Side-chain substitutions in a nanobody designed against D-alanyl-D-alanine carboxypeptidase

The starting design was a 119-residue nanobody (VHH), modelled with all three CDR loops against a patch of helices and loops on D-alanyl-D-alanine carboxypeptidase from the Bacillus cereus group. All structures and binding effects described here were computed, and none was measured experimentally.

Target sequence: MTKTFTATVVLQLAEENRLNLDDSIEKWLPGVIQGNGYDDKQITIRQLLNHTSGIAEYTRSKSFNLMDTKKSYRAEELVKMGISMPQNFAPGKSWSYSNTGYVLLGILIETVTGNSYAEEIENRIIEPLELSNTF

Starting nanobody: QVQLVESGGGVVQPGRSLRLSCAASGFTSSYVSLGWYRQAPGKQRELVAYILGFFGSTRYADSVKGRFTISRDNSKNTMYLQMNSLKPEDTAVYYCARPVGDPDDADYWGQGTQVTVSS

Backbone model:
């Protein structure tokens, strides 16, 4: 459900011409995705949205503890965990569900807008739905 | 409202140093990237340096590498540009702005601060 909200906001930003889905991640987040064979010039926003980026899944990192419900991770920690592992495949060559990709999309929303992710979700999705439900 | 305000410009002799400041306000994101740009008379505005909001990585134009250092103090919402070994070709109006993809694409431009390097 949260990924649906993230995808909706990214698509809204594309409709508003504030980003292009075929922009590379290097354009918006230069130097964030590097090492372990990653080429951030070849990874697009579209590939993050549709799970074809090949970015490794942070939930498979040995630094990530699924069983410790008290542990919270910053977005940058989750991205570091994912990119510490080799890419699953070259960008666009296959499909693999990636939570790491959607963490990057959340960071992208903040980068493009200058506003917090929570604020963008509230203003673009939650508030309109609450007003609709009121009447 | 988002506002970027530059300060610290002036007239200095070649070889000297100067530190610019950019006070940022109005952003709600913790991942805002900020950059320094400059425009010399008769020249196009160019990126000098930027610092990513995510990870804090820095990038520099080739012409300033090794002489300029960008830094950020998040507790003060202030970005700095330390300019050492200044040369006459560094003479320009320096702007703080938020890069939005391509280095030449930026928004929330400040009013600029003049740096003049001459004998």

Residues were numbered sequentially along each chain, without an antibody scheme. CDR1 hydrogen-bonded to target Glu76, Glu110 and Glu119 and to the backbone of Gly114 and Ser116. CDR2 lay over a largely nonpolar target surface including Pro30, Val32, Val79 and Ile107, while CDR3 met target Trp28 and the backbone of Thr111 and Val112. Each trial made one nanobody substitution in the template, the best design up to that point, and was judged against it.

Trial 1. Thr28→Met in CDR1 was predicted to weaken binding. The threonine had hydrogen-bonded to target Glu119 and the backbone of Ser116, whereas the variant could not be placed reliably. Methionine is longer and has no hydroxyl, so it probably could not preserve this polar arrangement.

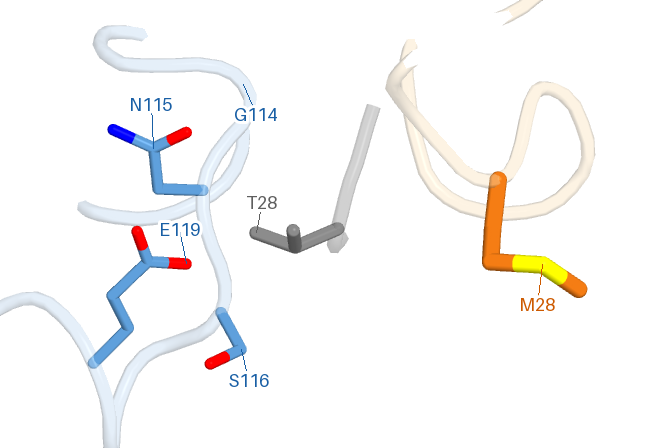
Thr28→Met laid onto the template's pose, with the old side chain gray, the new one orange, and target Gly114, Asn115, Ser116 and Glu119 blue. In every panel, a dashed line is a polar contact in that particular model; the description keeps to bonds found in a majority of the models.

Trial 2. Gly101→Gln in CDR3 gave a predicted loss. Glycine had only grazed target Lys27 and Trp28, and the variant's position was uncertain. With so little contact to lose, the cost may have come from added bulk or reduced backbone freedom.

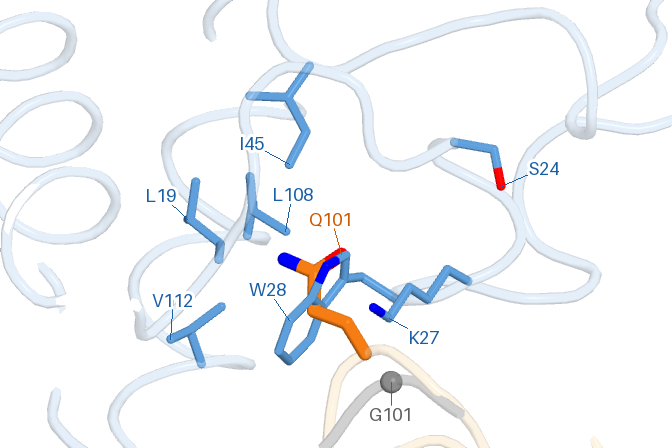
Gly101→Gln superimposed on the template's pose, with target residues including Lys27 and Trp28.

Trial 3. Tyr31→Leu in CDR1 was computed to be unfavorable. Tyrosine had hydrogen-bonded to target Glu76 and rested against both Glu76 and Glu110. No dependable pose emerged with leucine, whose lack of a ring and hydroxyl plausibly made it a poorer partner for these glutamates.

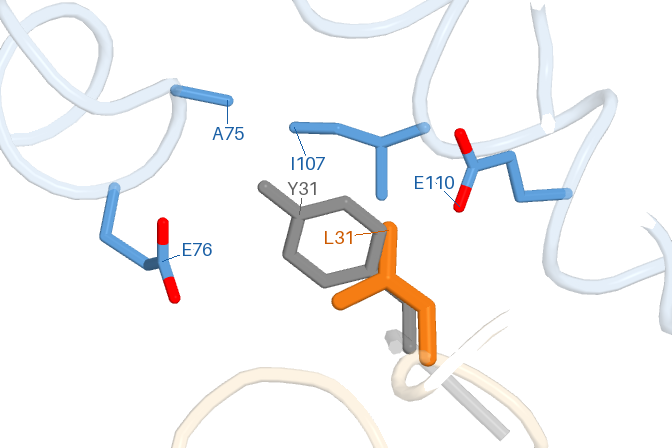
Tyr31→Leu with target Ala75, Glu76, Ile107 and Glu110.

Trial 4. Val100→Leu in CDR3 was predicted to strengthen binding, and the variant became the template. Valine had packed against target Trp28, which leucine only brushed, and nanobody Tyr31 lost its hydrogen bond to target Glu76. These contacts did not explain the gain.

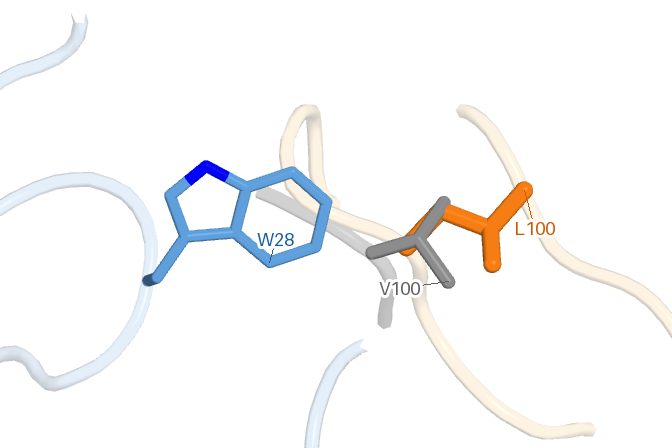
Val100→Leu with target Trp28.

Trial 5. Gly101→Met produced a large predicted loss. Glycine's marginal contact with target Lys27 and Trp28 gave way to a complex that could not be modelled with confidence. Since polar glutamine had also been unfavorable, the difficulty seemed to lie in adding a side chain, whatever its polarity.

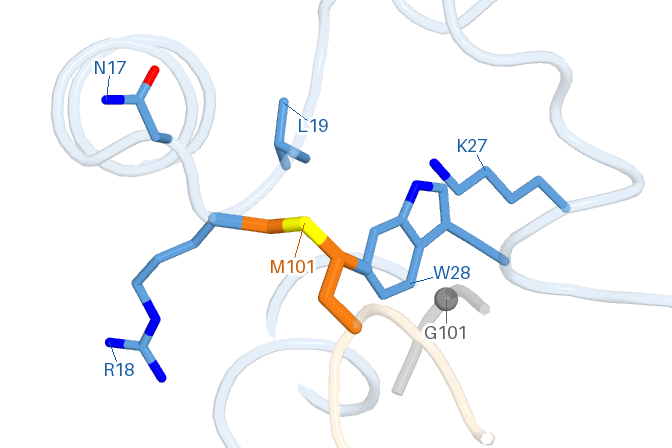
Gly101→Met with target residues including Arg18, Lys27 and Trp28.

Trial 6. Leu100→Trp was computed to be unfavorable. Where leucine had lightly touched target Trp28, the indole lay against target Arg18, and a hydrogen bond from nanobody Arg98 moved from the backbone of target Thr111 to that of Thr113. Aromatic rings often pair well with arginine, but this one may have been too bulky for the loop's fit.

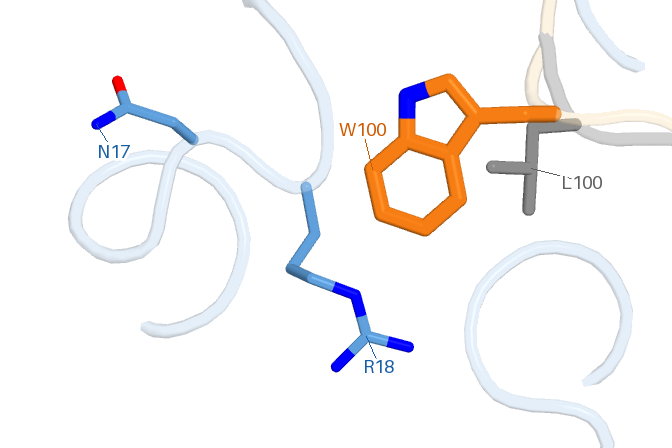
Leu100→Trp with target Asn17 and Arg18.

Trial 7. Phe27→Leu in CDR1 was predicted to weaken binding, although both residues packed against target Gly114. Nanobody Ser29 lost its packing on that glycine, and Phe55 lost contact with target Val79. In CDR3, Gly101 gained a backbone hydrogen bond to target Lys27 and Arg98 moved away from the like charge of target Arg18. These scattered changes suggested that the ring had helped to set how the loops sat.

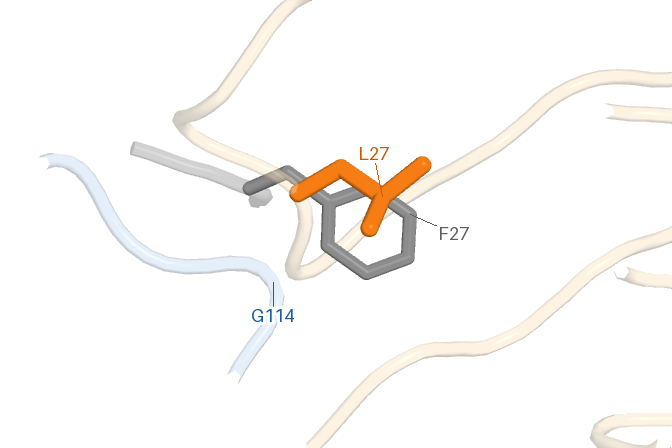
Phe27→Leu with target Gly114.

Trial 8. Gly101→Asp was computed to be strongly unfavorable. Glycine had sat at the edge of target Lys27 and Trp28, and although a carboxylate could in principle pair with the lysine, no reliable pose was obtained. Amide, nonpolar and acidic replacements had all fared badly, pointing to a need for glycine's small size or flexibility.

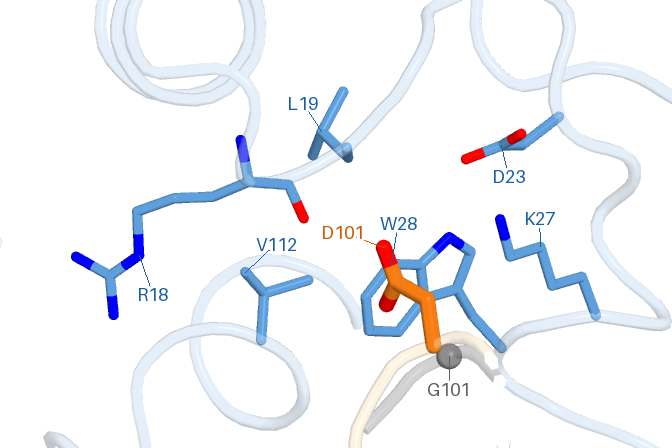
Gly101→Asp laid onto the template's pose, with target residues including Arg18, Lys27 and Trp28.

Trial 9. Ser33→Asn in CDR1 brought a predicted gain and was carried forward with Leu100. Serine had just reached target Thr111, while asparagine lightly touched both Thr111 and Trp28. Nanobody Tyr31 also regained packing against target Glu76. The longer polar side chain may have spanned the gap better, though its direct contacts were faint.

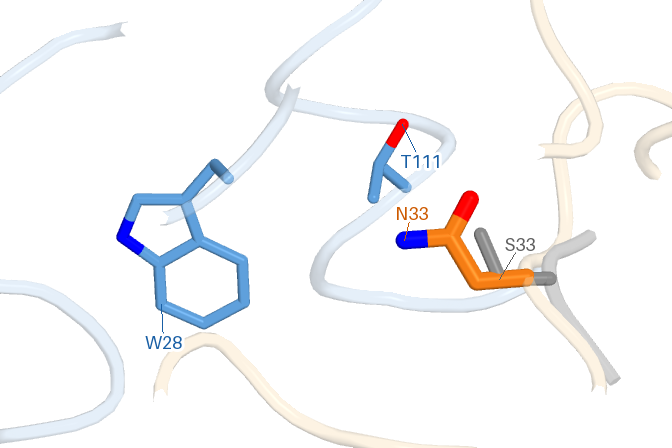
Ser33→Asn with target Trp28 and Thr111.

Trial 10. Tyr31→Asn was predicted to weaken binding greatly. In this template the tyrosine lay against target Glu76, Ile107 and Glu110, whereas the variant had no well-defined placement. Asparagine can form hydrogen bonds but was probably too short to cover the same surface.

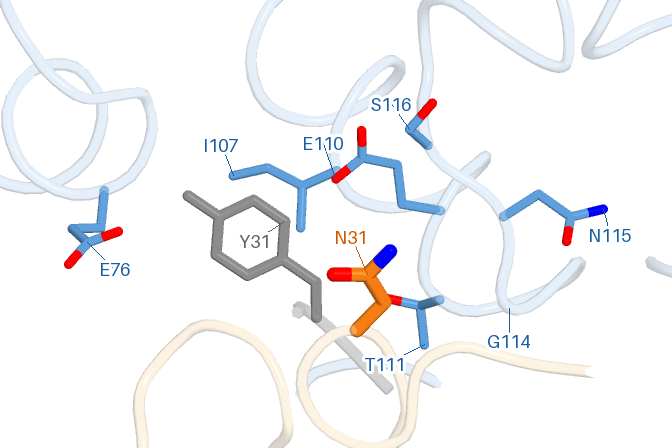
Tyr31→Asn with target residues including Glu76, Ile107 and Glu110.

Trial 11. Thr28→Tyr led to a large predicted loss. The main-chain hydrogen bond to target Gly114 survived, but the bonds to Glu119 and the Ser116 backbone disappeared, as did the contact of nanobody Phe55 with target Val79. Together with the methionine result, this suggested that the site needed a hydroxyl held close to the backbone.

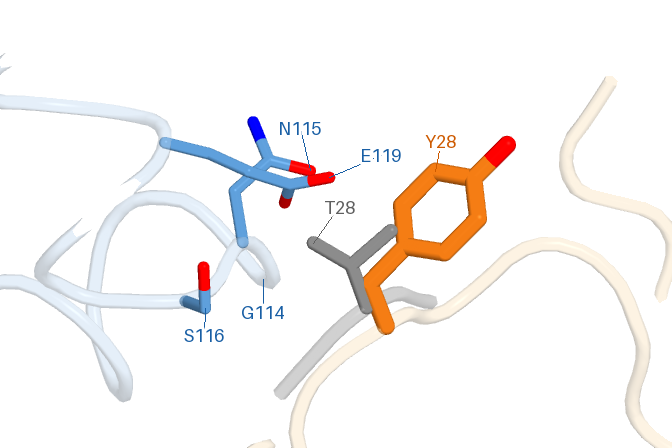
Thr28→Tyr with target Gly114, Asn115, Ser116 and Glu119.

Trial 12. Ser30→Arg in CDR1 left predicted binding essentially unchanged, and the template was kept. Serine had scarcely touched target Glu110, and arginine placed its positive charge near target Arg74. The position appeared peripheral, perhaps exposed enough for water to screen the repulsion.

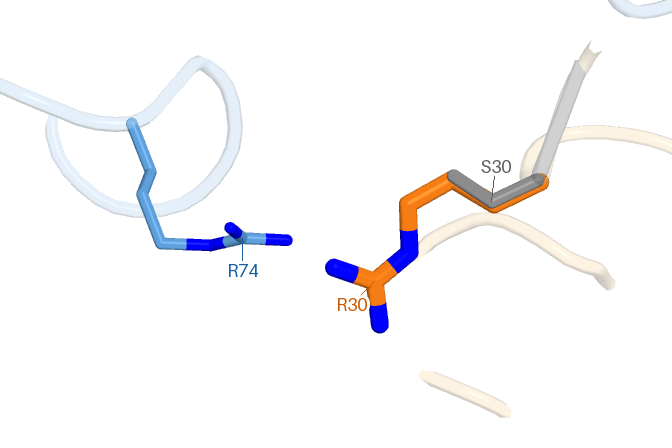
Ser30→Arg with target Arg74.

Trial 13. Tyr31→Ile was computed to be highly unfavorable. Packing against target Glu76, Ile107 and Glu110 was replaced by no consistent contact, and the nanobody shifted. Its Ser29 and Phe55 lost target Asn115 and Val79, respectively, while CDR3 changed as in trial 7. With leucine and asparagine also unfavorable, tyrosine's reach and flat ring seemed important to the whole pose.

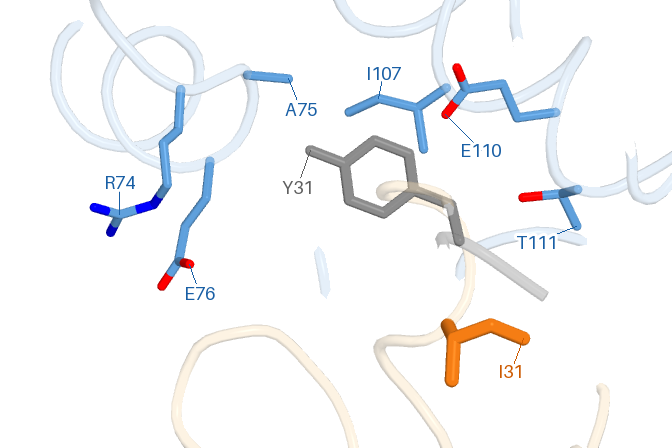
Tyr31→Ile with target residues including Glu76, Ile107 and Glu110.

Trial 14. Phe55→Ile in CDR2 was computed to be roughly neutral and was not adopted. Phenylalanine had covered target Val32, Glu76, Val79 and Lys80, whereas isoleucine met Gly31 and Val32. Nanobody Tyr31 and Phe54 also lost packing against target Glu76 and Val79, respectively. The ring apparently contributed less than its contacts implied.

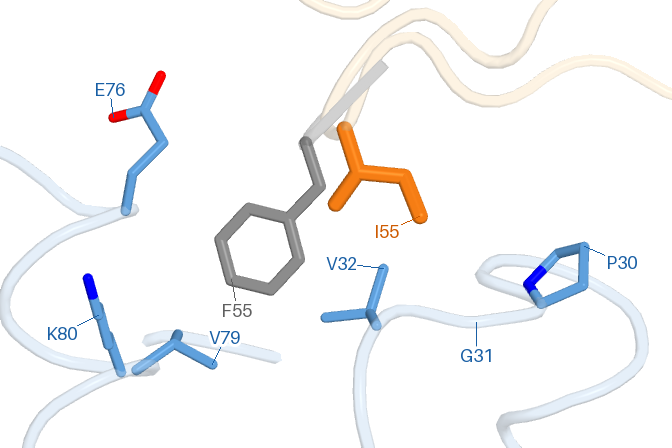
Phe55→Ile with target residues including Gly31, Val32, Val79 and Lys80.

Trial 15. Phe55→Gly made no appreciable difference to predicted binding, so the template stood. Glycine kept none of the packing against target Val32, Glu76, Val79 and Lys80. The side chain thus seemed dispensable, possibly because neighboring Phe54 on the nanobody covered much of the same patch.

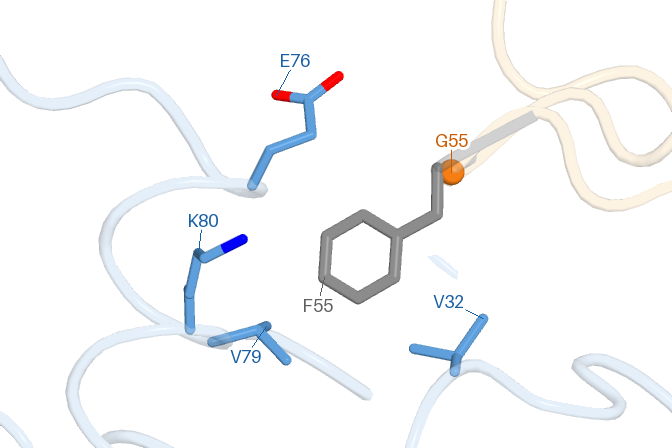
Phe55→Gly with target Val32, Glu76, Val79 and Lys80.

Trial 16. Ser29→Tyr in CDR1 was predicted to weaken binding sharply. Serine had hydrogen-bonded to target Glu110 and, through its backbone, to Gly114, while fitting against both and Asn115. The variant could not be positioned with confidence, probably because this snug polar site had no room for a ring.

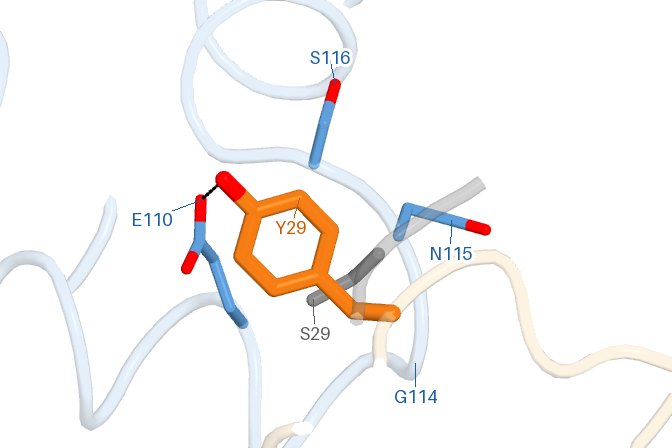
Ser29→Tyr with target Glu110, Gly114, Asn115 and Ser116.

Trial 17. Ser57→Leu in CDR2 was computed to be favorable and entered the template. Serine had only skimmed target Pro30 and Gly31, whereas leucine settled against Gly31 and Val32. Nonpolar packing on this loop plausibly outweighed the loss of the hydrogen bond between nanobody Arg98 and the target Thr111 backbone.

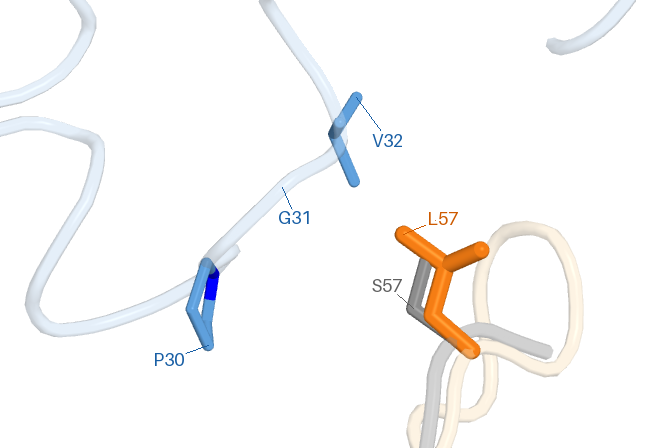
Ser57→Leu with target Pro30, Gly31 and Val32.

Trial 18. Phe55→Tyr gave a large predicted loss. Tyrosine stayed against target Glu76 and Lys80 and hydrogen-bonded to the Glu76 backbone, but left Val32 and Val79. Lost packing alone was an unlikely cause, since glycine had been tolerated in the previous template. More plausibly, accommodating the hydroxyl forced the ring into a costly position.

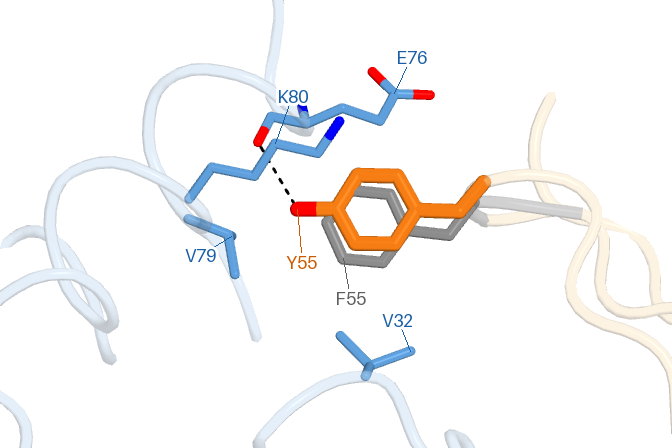
Phe55→Tyr with target Val32, Glu76, Val79 and Lys80.

The best design overall combined Ser33→Asn, Ser57→Leu and Val100→Leu, for a large predicted gain over the start and a confidently modelled interface.

Final nanobody: QVQLVESGGGVVQPGRSLRLSCAASGFTSSYVNLGWYRQAPGKQRELVAYILGFFGLTRYADSVKGRFTISRDNSKNTMYLQMNSLKPEDTAVYYCARPLGDPDDADYWGQGTQVTVSS

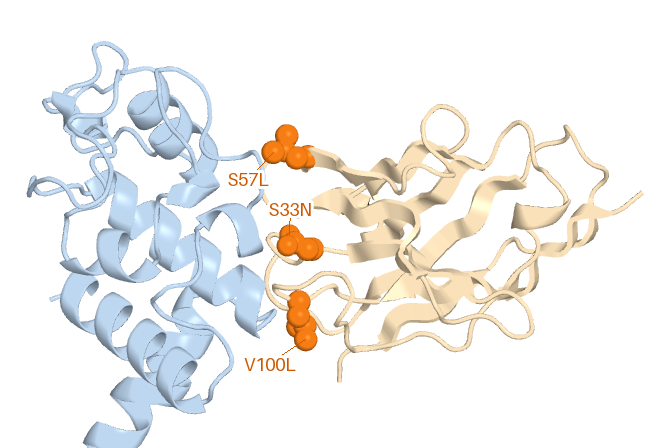
The final complex, with the target pale blue, the nanobody pale orange and the side chains that differ from the start as orange spheres.

Taken together, the predictions favored a binder held by CDR1 against the target's glutamates. This called for small hydroxyl-bearing residues, Thr28 and Ser29, facing target Glu119 and Glu110, and for Tyr31 spanning target Glu76, Ile107 and Glu110. In the same loop, phenylalanine was preferred to leucine at position 27 and asparagine to serine at 33. In the final model, Asn33 hydrogen-bonded to the backbone of target Trp28.

In CDR2, the predictions favored nonpolar packing by Leu57 against target Gly31 and Val32. Nanobody Tyr50, Leu52, Phe54, Arg59 and Arg98 also contacted the target, but were never varied. CDR3 did best with leucine at position 100, for reasons the contacts left unclear, and with glycine at 101. The nanobody changes to avoid were bulky residues at 28 and 29, smaller replacements for Tyr31, tryptophan at 100, an added side chain at 101, and tyrosine at the otherwise tolerant position 55.